Target: transmembrane efflux protein from Actinomycetes (the sequence may be one domain of it): MLRGTVRARGGRPVEDARVTLLDAAGNVVDSLTTEADGSFRFVDLSSGEYTVIAAGYPPVATVLQVAGGGRTERDLLLGHED
Starting binder, an antibody Fv with heavy chain H: and light chain L:, each numbered sequentially from its first residue: VH: QVQLVQSGAEVKKPGSSVKVSCKASGGSISDFSISWVRQAPGQGLEWMGWILPFAEYTNYAQKFQGRVIITADESSNTAYMELNSLKSEDTAVYYCAKGFEEYDSRGRRWVYRDMDIWGQGTMVTVSS VL: DIVLTQTPLSLPVSLGDQASISCRSSQSLLNSNGDNSLHWYLQKPGQSPKLLIYKGSNRYSGVPDRFSGSGSGTDFTLKISRVEAEDLGVYFCSQSLLFSDRTFGAGTKLELK

No laboratory measurements stand behind what follows: the structures are models, and every effect on binding is a computational prediction.

**Step 1: H:Y112->S / L:S96->R**

Q: H:Y112, in CDR-H3, lays its ring against the target's N27. L:S96, in CDR-L3, only grazes the target's A25. Does H:Y112->S / L:S96->R strengthen or weaken the complex with the target?

A: It does neither, by prediction; the two designs come out about level, and the parent stays as it is. In the model, S112 merely brushes N27, while R96 reaches the backbone of A25 with a side-chain hydrogen bond. Perhaps the lost aromatic contact and the new polar one offset each other, but the swaps are made together, so their separate effects are unknown.

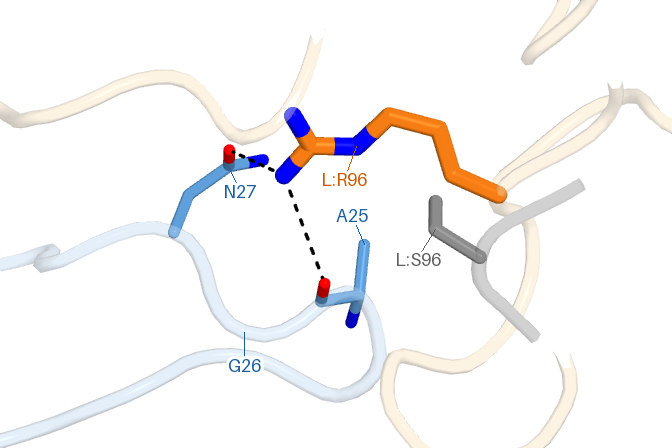
Close-up of L:S96->R near target residues A25, G26 and N27, with the old side chain in gray, the new one in orange and the target's residues in blue. Here and below, any dashes link polar atoms that lie close in one sampled model; some don't hold up in repeat predictions, and the text doesn't count them.

**Step 2: L:S32->D / L:L97->V**

Q: L:S32, in CDR-L1, hydrogen-bonds through its side chain to the backbone of the target's E49. L:L97, in CDR-L3, skims the target's A24 and A25. Does L:S32->D / L:L97->V strengthen how the binder holds onto the target?

A: No, predicted binding stays roughly where it was, and the parent is kept. D32 loses the hydrogen bond and has only light contact with A24, G48 and E49. V97 skims the same alanines as before. An acid near the target's acidic E49 is unlikely to be welcome, yet the prediction shows no clear cost, and the contacts don't explain why.

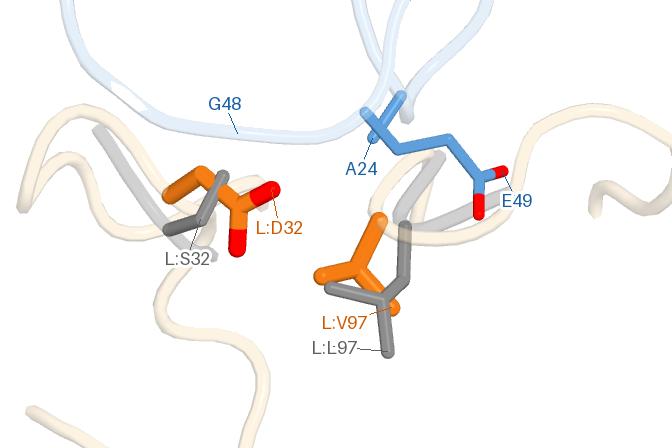
Close-up of L:S32->D / L:L97->V near target residues A24, G48 and E49, with the old binder laid onto the new pose.

**Step 3: L:L98->S**

Q: L:L98, in CDR-L3, has no steady contact with the target, although it sits beside residues that do. Is binding impaired by L:L98->S?

A: Not at all; it's predicted to be enhanced, and the design with S98 becomes the new parent. S98 itself just grazes the target's A24, while L:S32 now also rests against G48. A likely reason is size and polarity: a bulky greasy side chain with nothing to grip gives way to a small polar one. This swap is made alone, so the gain belongs to it.

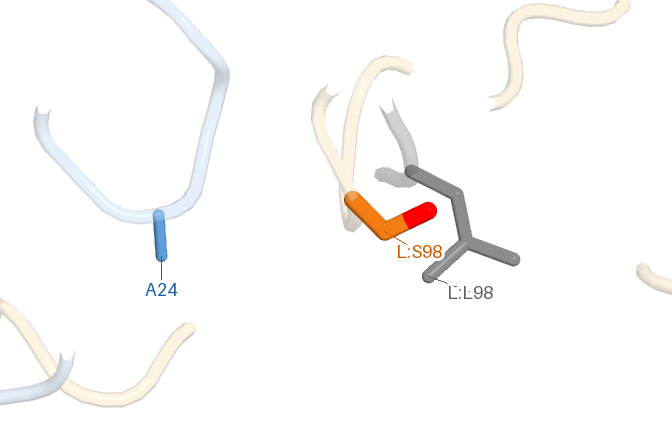
Close-up of L:L98->S near target residue A24.

**Step 4: H:Y57->F / L:L97->V**

Q: H:Y57, in CDR-H2, lies against the target's I53 and A61. L:L97 still skims A24 and A25. Does H:Y57->F / L:L97->V strengthen or weaken the complex with the target?

A: It weakens it, according to the prediction, so the parent stands. F57 still finds greasy company in L22 and I53 but no longer rests on A61, and V97 touches what L97 did. Elsewhere, L:N33 loses its hydrogen bonds to the backbone of A24 and S47, and L:F99 loses its contact with L22. Phenylalanine lacks tyrosine's hydroxyl, which may matter here, though the paired swap leaves that unproven.

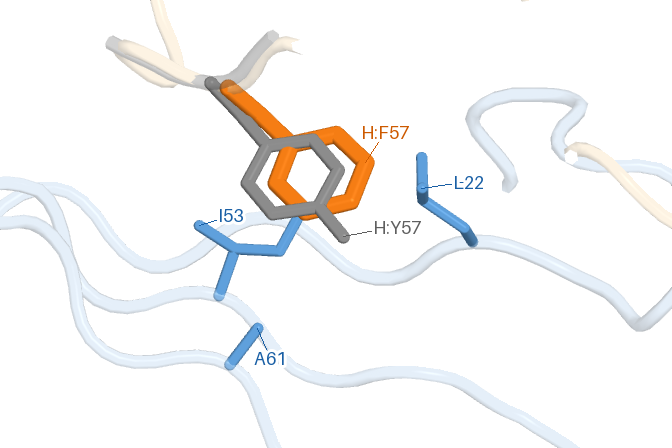
Close-up of H:Y57->F near target residues L22, I53 and A61.

**Step 5: L:N31->I / L:S32->V**

Q: These neighbors sit in CDR-L1. L:N31 rests against the target's A24; L:S32 touches G48 and hydrogen-bonds to the backbone of E49. Does L:N31->I / L:S32->V strengthen how the binder holds onto the target?

A: No, predicted binding gets much weaker, and the parent is unchanged. I31 has no steady target contact, and V32 only grazes S47 and G48. The neighboring L:N33 also loses its hydrogen bonds to the backbone of A24 and S47. New heavy-chain contacts, H:L52 with L22 and H:R108 with D44, don't make up for this. The likely reason is polarity: aliphatic side chains can't replace the hydrogen bonding of this loop. Which swap does more harm can't be told.

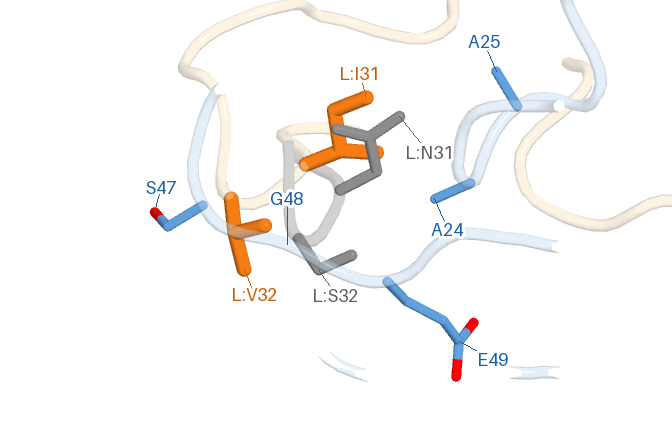
Close-up of L:N31->I / L:S32->V near target residues A24, A25, S47, G48 and E49.

**Step 6: H:A55->R / H:R108->M**

Q: H:A55, in CDR-H2, is a small residue nestled against the target's T20 and I53. H:R108, in CDR-H3, lies along D30 and hydrogen-bonds to the backbone of V43 and D44. Is binding impaired by H:A55->R / H:R108->M?

A: Yes, badly impaired in the prediction, and the parent is retained. The model can't place either new side chain reliably, so there are no new contacts to read. Two plausible costs are a large charged group where a small one fitted, and the loss of a positive charge beside the target's acidic D30 and D44. The step can't apportion the damage between them.

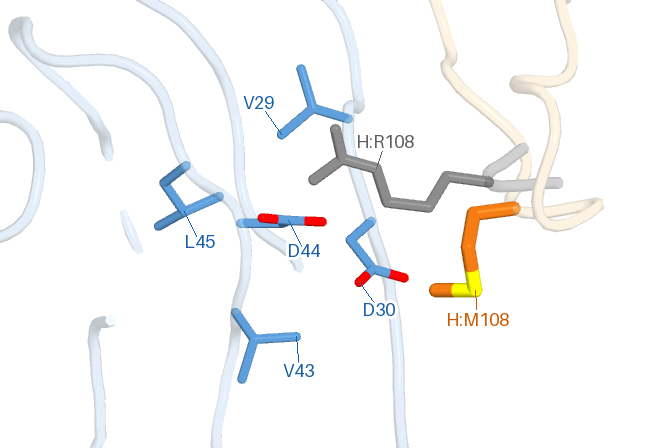
Close-up of H:R108->M near target residues V29, D30, V43, D44 and L45, with the variant laid onto the earlier design's pose.

**Step 7: H:V111->M**

Q: H:V111, in CDR-H3, pairs backbone to backbone with the target's V28 and also rests its side chain on that valine. Does H:V111->M strengthen or weaken the complex with the target?

A: It weakens it, the prediction says, and the parent remains. M111 keeps the backbone pairing but loses the side-chain contact with V28. Further away, H:R108 gives up its hydrogen bond to the backbone of D44, L:N31 its contact with A24, and L:S32 its contact with G48. Methionine's long, flexible side chain probably fits less well against V28 than compact, branched valine.

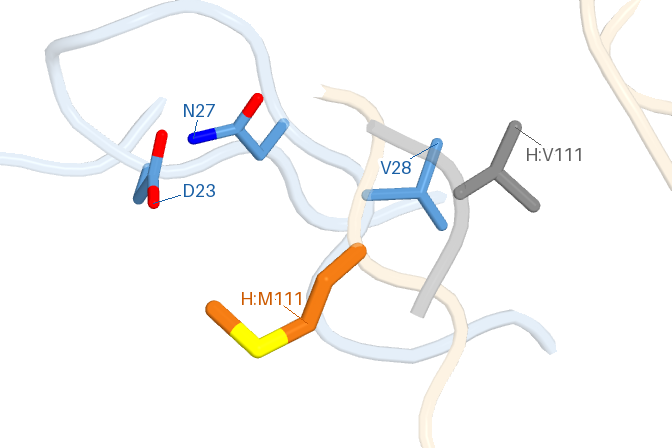
Close-up of H:V111->M near target residues D23, N27 and V28.

**Step 8: H:V111->I / L:F99->Q**

Q: H:V111 is as just described. L:F99, in CDR-L3, lies against the target's L22, G26 and T51, and its backbone pairs with that of A24. Does H:V111->I / L:F99->Q strengthen how the binder holds onto the target?

A: Yes, it's predicted to strengthen binding, and both swaps go into the new parent. I111 keeps both the backbone pairing and the contact with V28. Q99 keeps the backbone pairing with A24 and trades the ring's contacts for a hydrogen bond to T51. H:F54 now rests on R18, while H:A55 leaves T20. A polar partner for T51 may help, as may isoleucine's branched bulk, but the gain belongs to the pair.

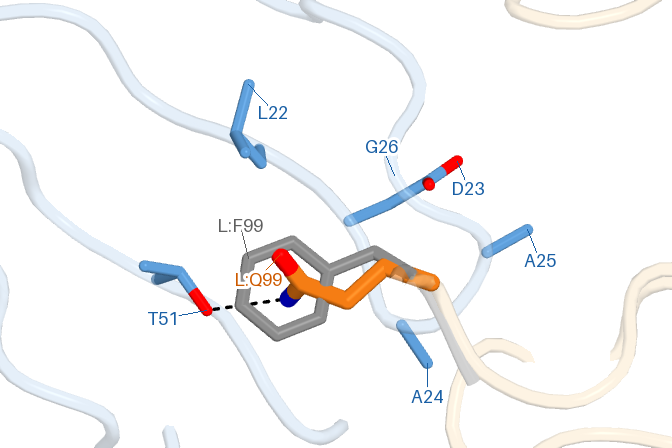
Close-up of L:F99->Q near target residues L22, D23, A24, A25, G26 and T51.

**Step 9: H:W50->N / L:S98->I**

Q: H:W50, in CDR-H2, sets its broad ring against the target's G26. L:S98 grazes A24 and A25. Is binding impaired by H:W50->N / L:S98->I?

A: Yes, severely impaired by prediction; the parent holds. N50 has no steady target contact, and I98 grazes the same alanines as S98. H:L52, H:A55 and H:E56 pick up contacts with L22, T20 and A55 respectively, but H:R108 leaves V29 and L:S32 loses its hydrogen bond to the backbone of E49. Losing a large aromatic surface is a reasonable suspect, though not an isolated one.

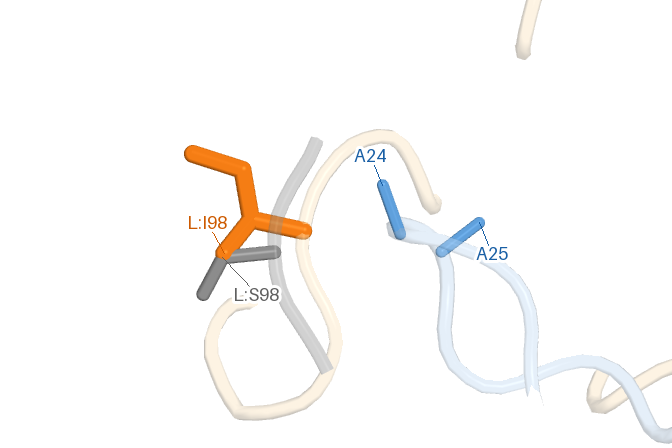
Close-up of L:S98->I near target residues A24 and A25.

**Step 10: L:S98->V**

Q: L:S98 is swapped alone this time, from the same light touch on A24 and A25. Does L:S98->V strengthen or weaken the complex with the target?

A: It weakens it in the prediction, and S98 stays in the parent. V98 brushes the same alanines, so its own contacts explain little. What changes is nearby: L:S32 loses its hydrogen bond to the backbone of E49. As with the original leucine, a greasy side chain seems to suit this spot less well than serine.

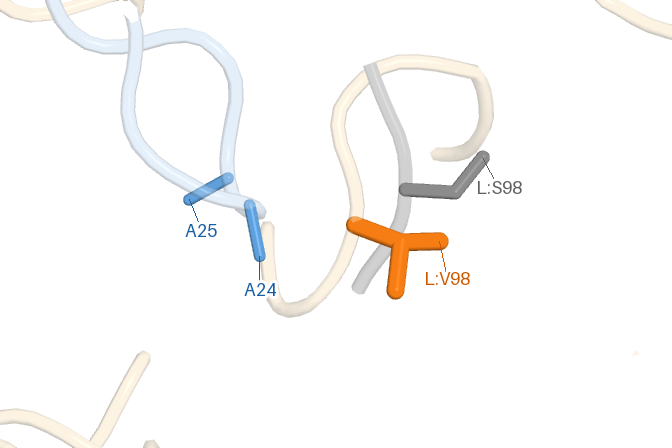
Close-up of L:S98->V near target residues A24 and A25.

**Step 11: L:D35->S**

Q: L:D35, in CDR-L1, sits close to the target's D23, and both carry negative charge. Does L:D35->S strengthen how the binder holds onto the target?

A: No, predicted binding gets weaker, and D35 is kept. S35 has no steady target contact, and L:S32 again loses its hydrogen bond to the backbone of E49. Relieving a charge clash might have been expected to help. D35 may instead support the loop around it, but the contacts don't settle this.

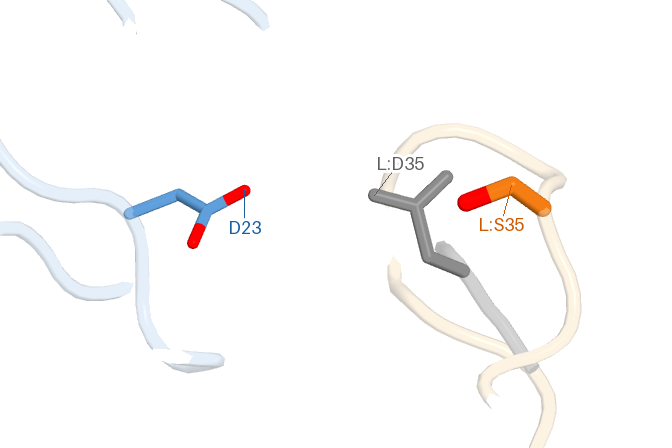
Close-up of L:D35->S near target residue D23.

**Step 12: H:Y57->S**

Q: H:Y57 now lies against the target's L22, I53 and A61. Is binding impaired by H:Y57->S?

A: Yes, heavily impaired by prediction, so the parent keeps Y57. S57 only grazes I53. H:W50 leaves G26, H:F54 leaves R18, and L:Q99 loses its backbone pairing with A24. Some new contacts form, including H:R113 and L:Q99 against G26, without rescuing the design. The likely reason is size: serine is too small to cover the greasy patch that tyrosine fills.

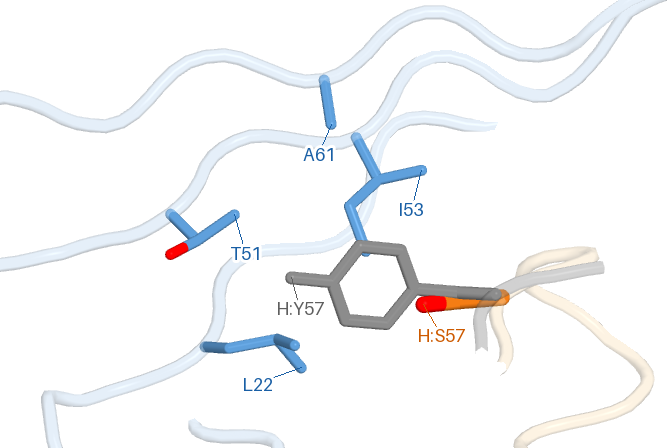
Close-up of H:Y57->S near target residues L22, T51, I53 and A61.

**Step 13: H:F54->M / H:R109->L**

Q: H:F54, in CDR-H2, rests on the target's R18 and T20. H:R109, in CDR-H3, skims V28, V29 and D30. Does H:F54->M / H:R109->L strengthen or weaken the complex with the target?

A: It strengthens it, according to the prediction, and both swaps enter the new parent. Yet M54 only grazes T20, and L109 skims just V28 and V29. The visible contacts shrink, so they don't explain the gain, and neither swap can be credited alone.

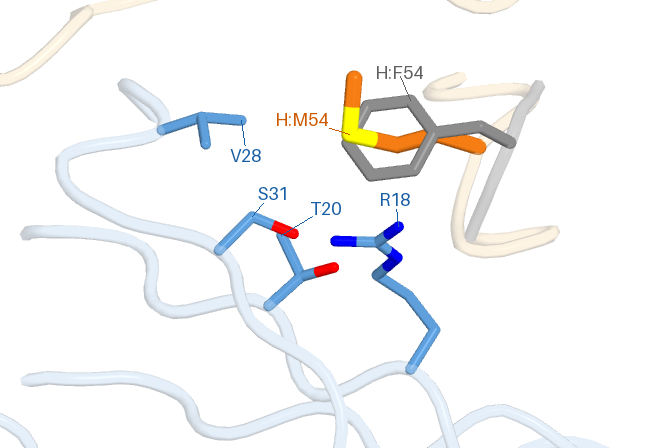
Close-up of H:F54->M near target residues R18, T20, V28 and S31.

**Step 14: H:D114->K / L:S96->I**

Q: H:D114, in CDR-H3, grazes the target's N27, and L:S96 grazes A25. Does H:D114->K / L:S96->I strengthen how the binder holds onto the target?

A: No, predicted binding gets far weaker, and the parent is untouched. The model finds no trustworthy position for either new side chain. Reversing a charge at 114 and putting a greasy group at 96 are both drastic changes, but the cause stays open.

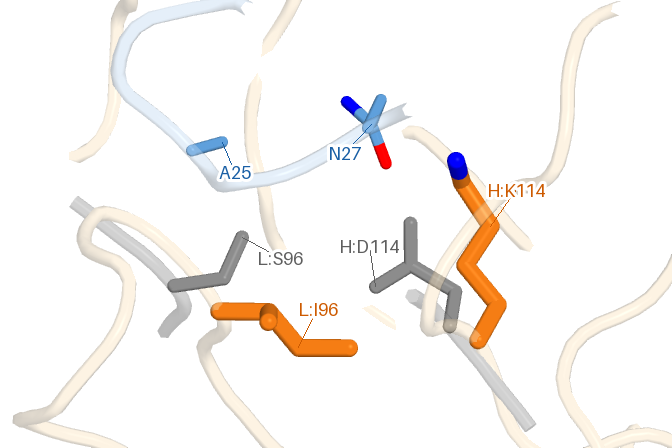
Close-up of L:S96->I / H:D114->K near target residues A25 and N27.

**Step 15: H:L52->D / L:S32->R**

Q: H:L52, in CDR-H2, rests on the target's V28. L:S32 hydrogen-bonds to the backbone of E49. Is binding impaired by H:L52->D / L:S32->R?

A: Yes, very much so in the prediction, and the parent stands. Again the model can't settle the new side chains. An acid is a poor match for greasy V28, which offers one likely reason, but the arginine may contribute too.

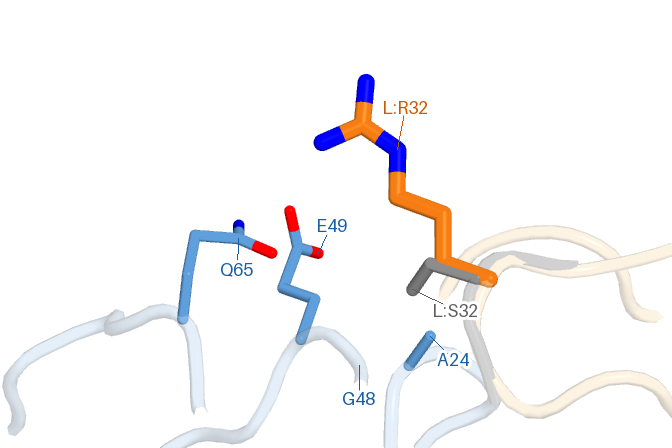
Close-up of L:S32->R near target residues A24, G48, E49 and Q65.

**Where the design ends up**

The best design is the parent from step 13, carrying L:L98->S, H:V111->I, L:F99->Q, H:F54->M and H:R109->L. It is predicted to bind far better than the start, and its modelled interface is confident.

Best design: VH: QVQLVQSGAEVKKPGSSVKVSCKASGGSISDFSISWVRQAPGQGLEWMGWILPMAEYTNYAQKFQGRVIITADESSNTAYMELNSLKSEDTAVYYCAKGFEEYDSRGRLWIYRDMDIWGQGTMVTVSS VL: DIVLTQTPLSLPVSLGDQASISCRSSQSLLNSNGDNSLHWYLQKPGQSPKLLIYKGSNRYSGVPDRFSGSGSGTDFTLKISRVEAEDLGVYFCSQSLSQSDRTFGAGTKLELK

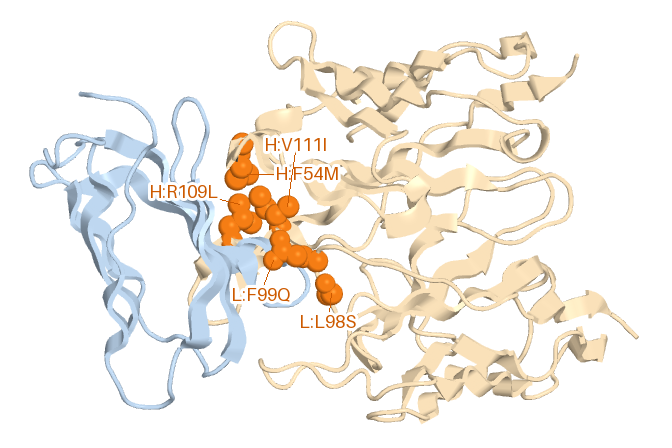
The whole final complex, with the target in pale blue, the binder in pale orange and the side chains that differ from the start as orange spheres.

**What this target wants from a binder**

The predictions favor a greasy, aromatic CDR-H2. Y57 covers L22, I53 and A61, and both swaps tried there lose ground, serine alone doing so heavily. W50 against G26 and L52 against V28 look worth keeping, though each was tested only alongside another swap.

In CDR-H3, position 111 favors a compact branched side chain on V28: valine and isoleucine keep that contact, and methionine loses it. Arginine suits 108, where the final model shows a salt bridge with D30; R106 makes another with D44. The evidence against replacing R108 comes from a paired swap.

The light chain favors polar side chains. N31, S32 and N33 work around A24 and the backbone of E49. Aliphatic residues at 31 and 32 together cost a lot, while aspartate at 32, also paired, is roughly neutral. Serine at 98 is predicted to beat leucine and valine, and Q99 gives T51 a polar partner. D35 is best left alone despite its nearness to D23.

So avoid shrinking Y57, greasy swaps in CDR-L1 or at L:98, and, more tentatively, an acid at H:52 or a bulky charge at H:55.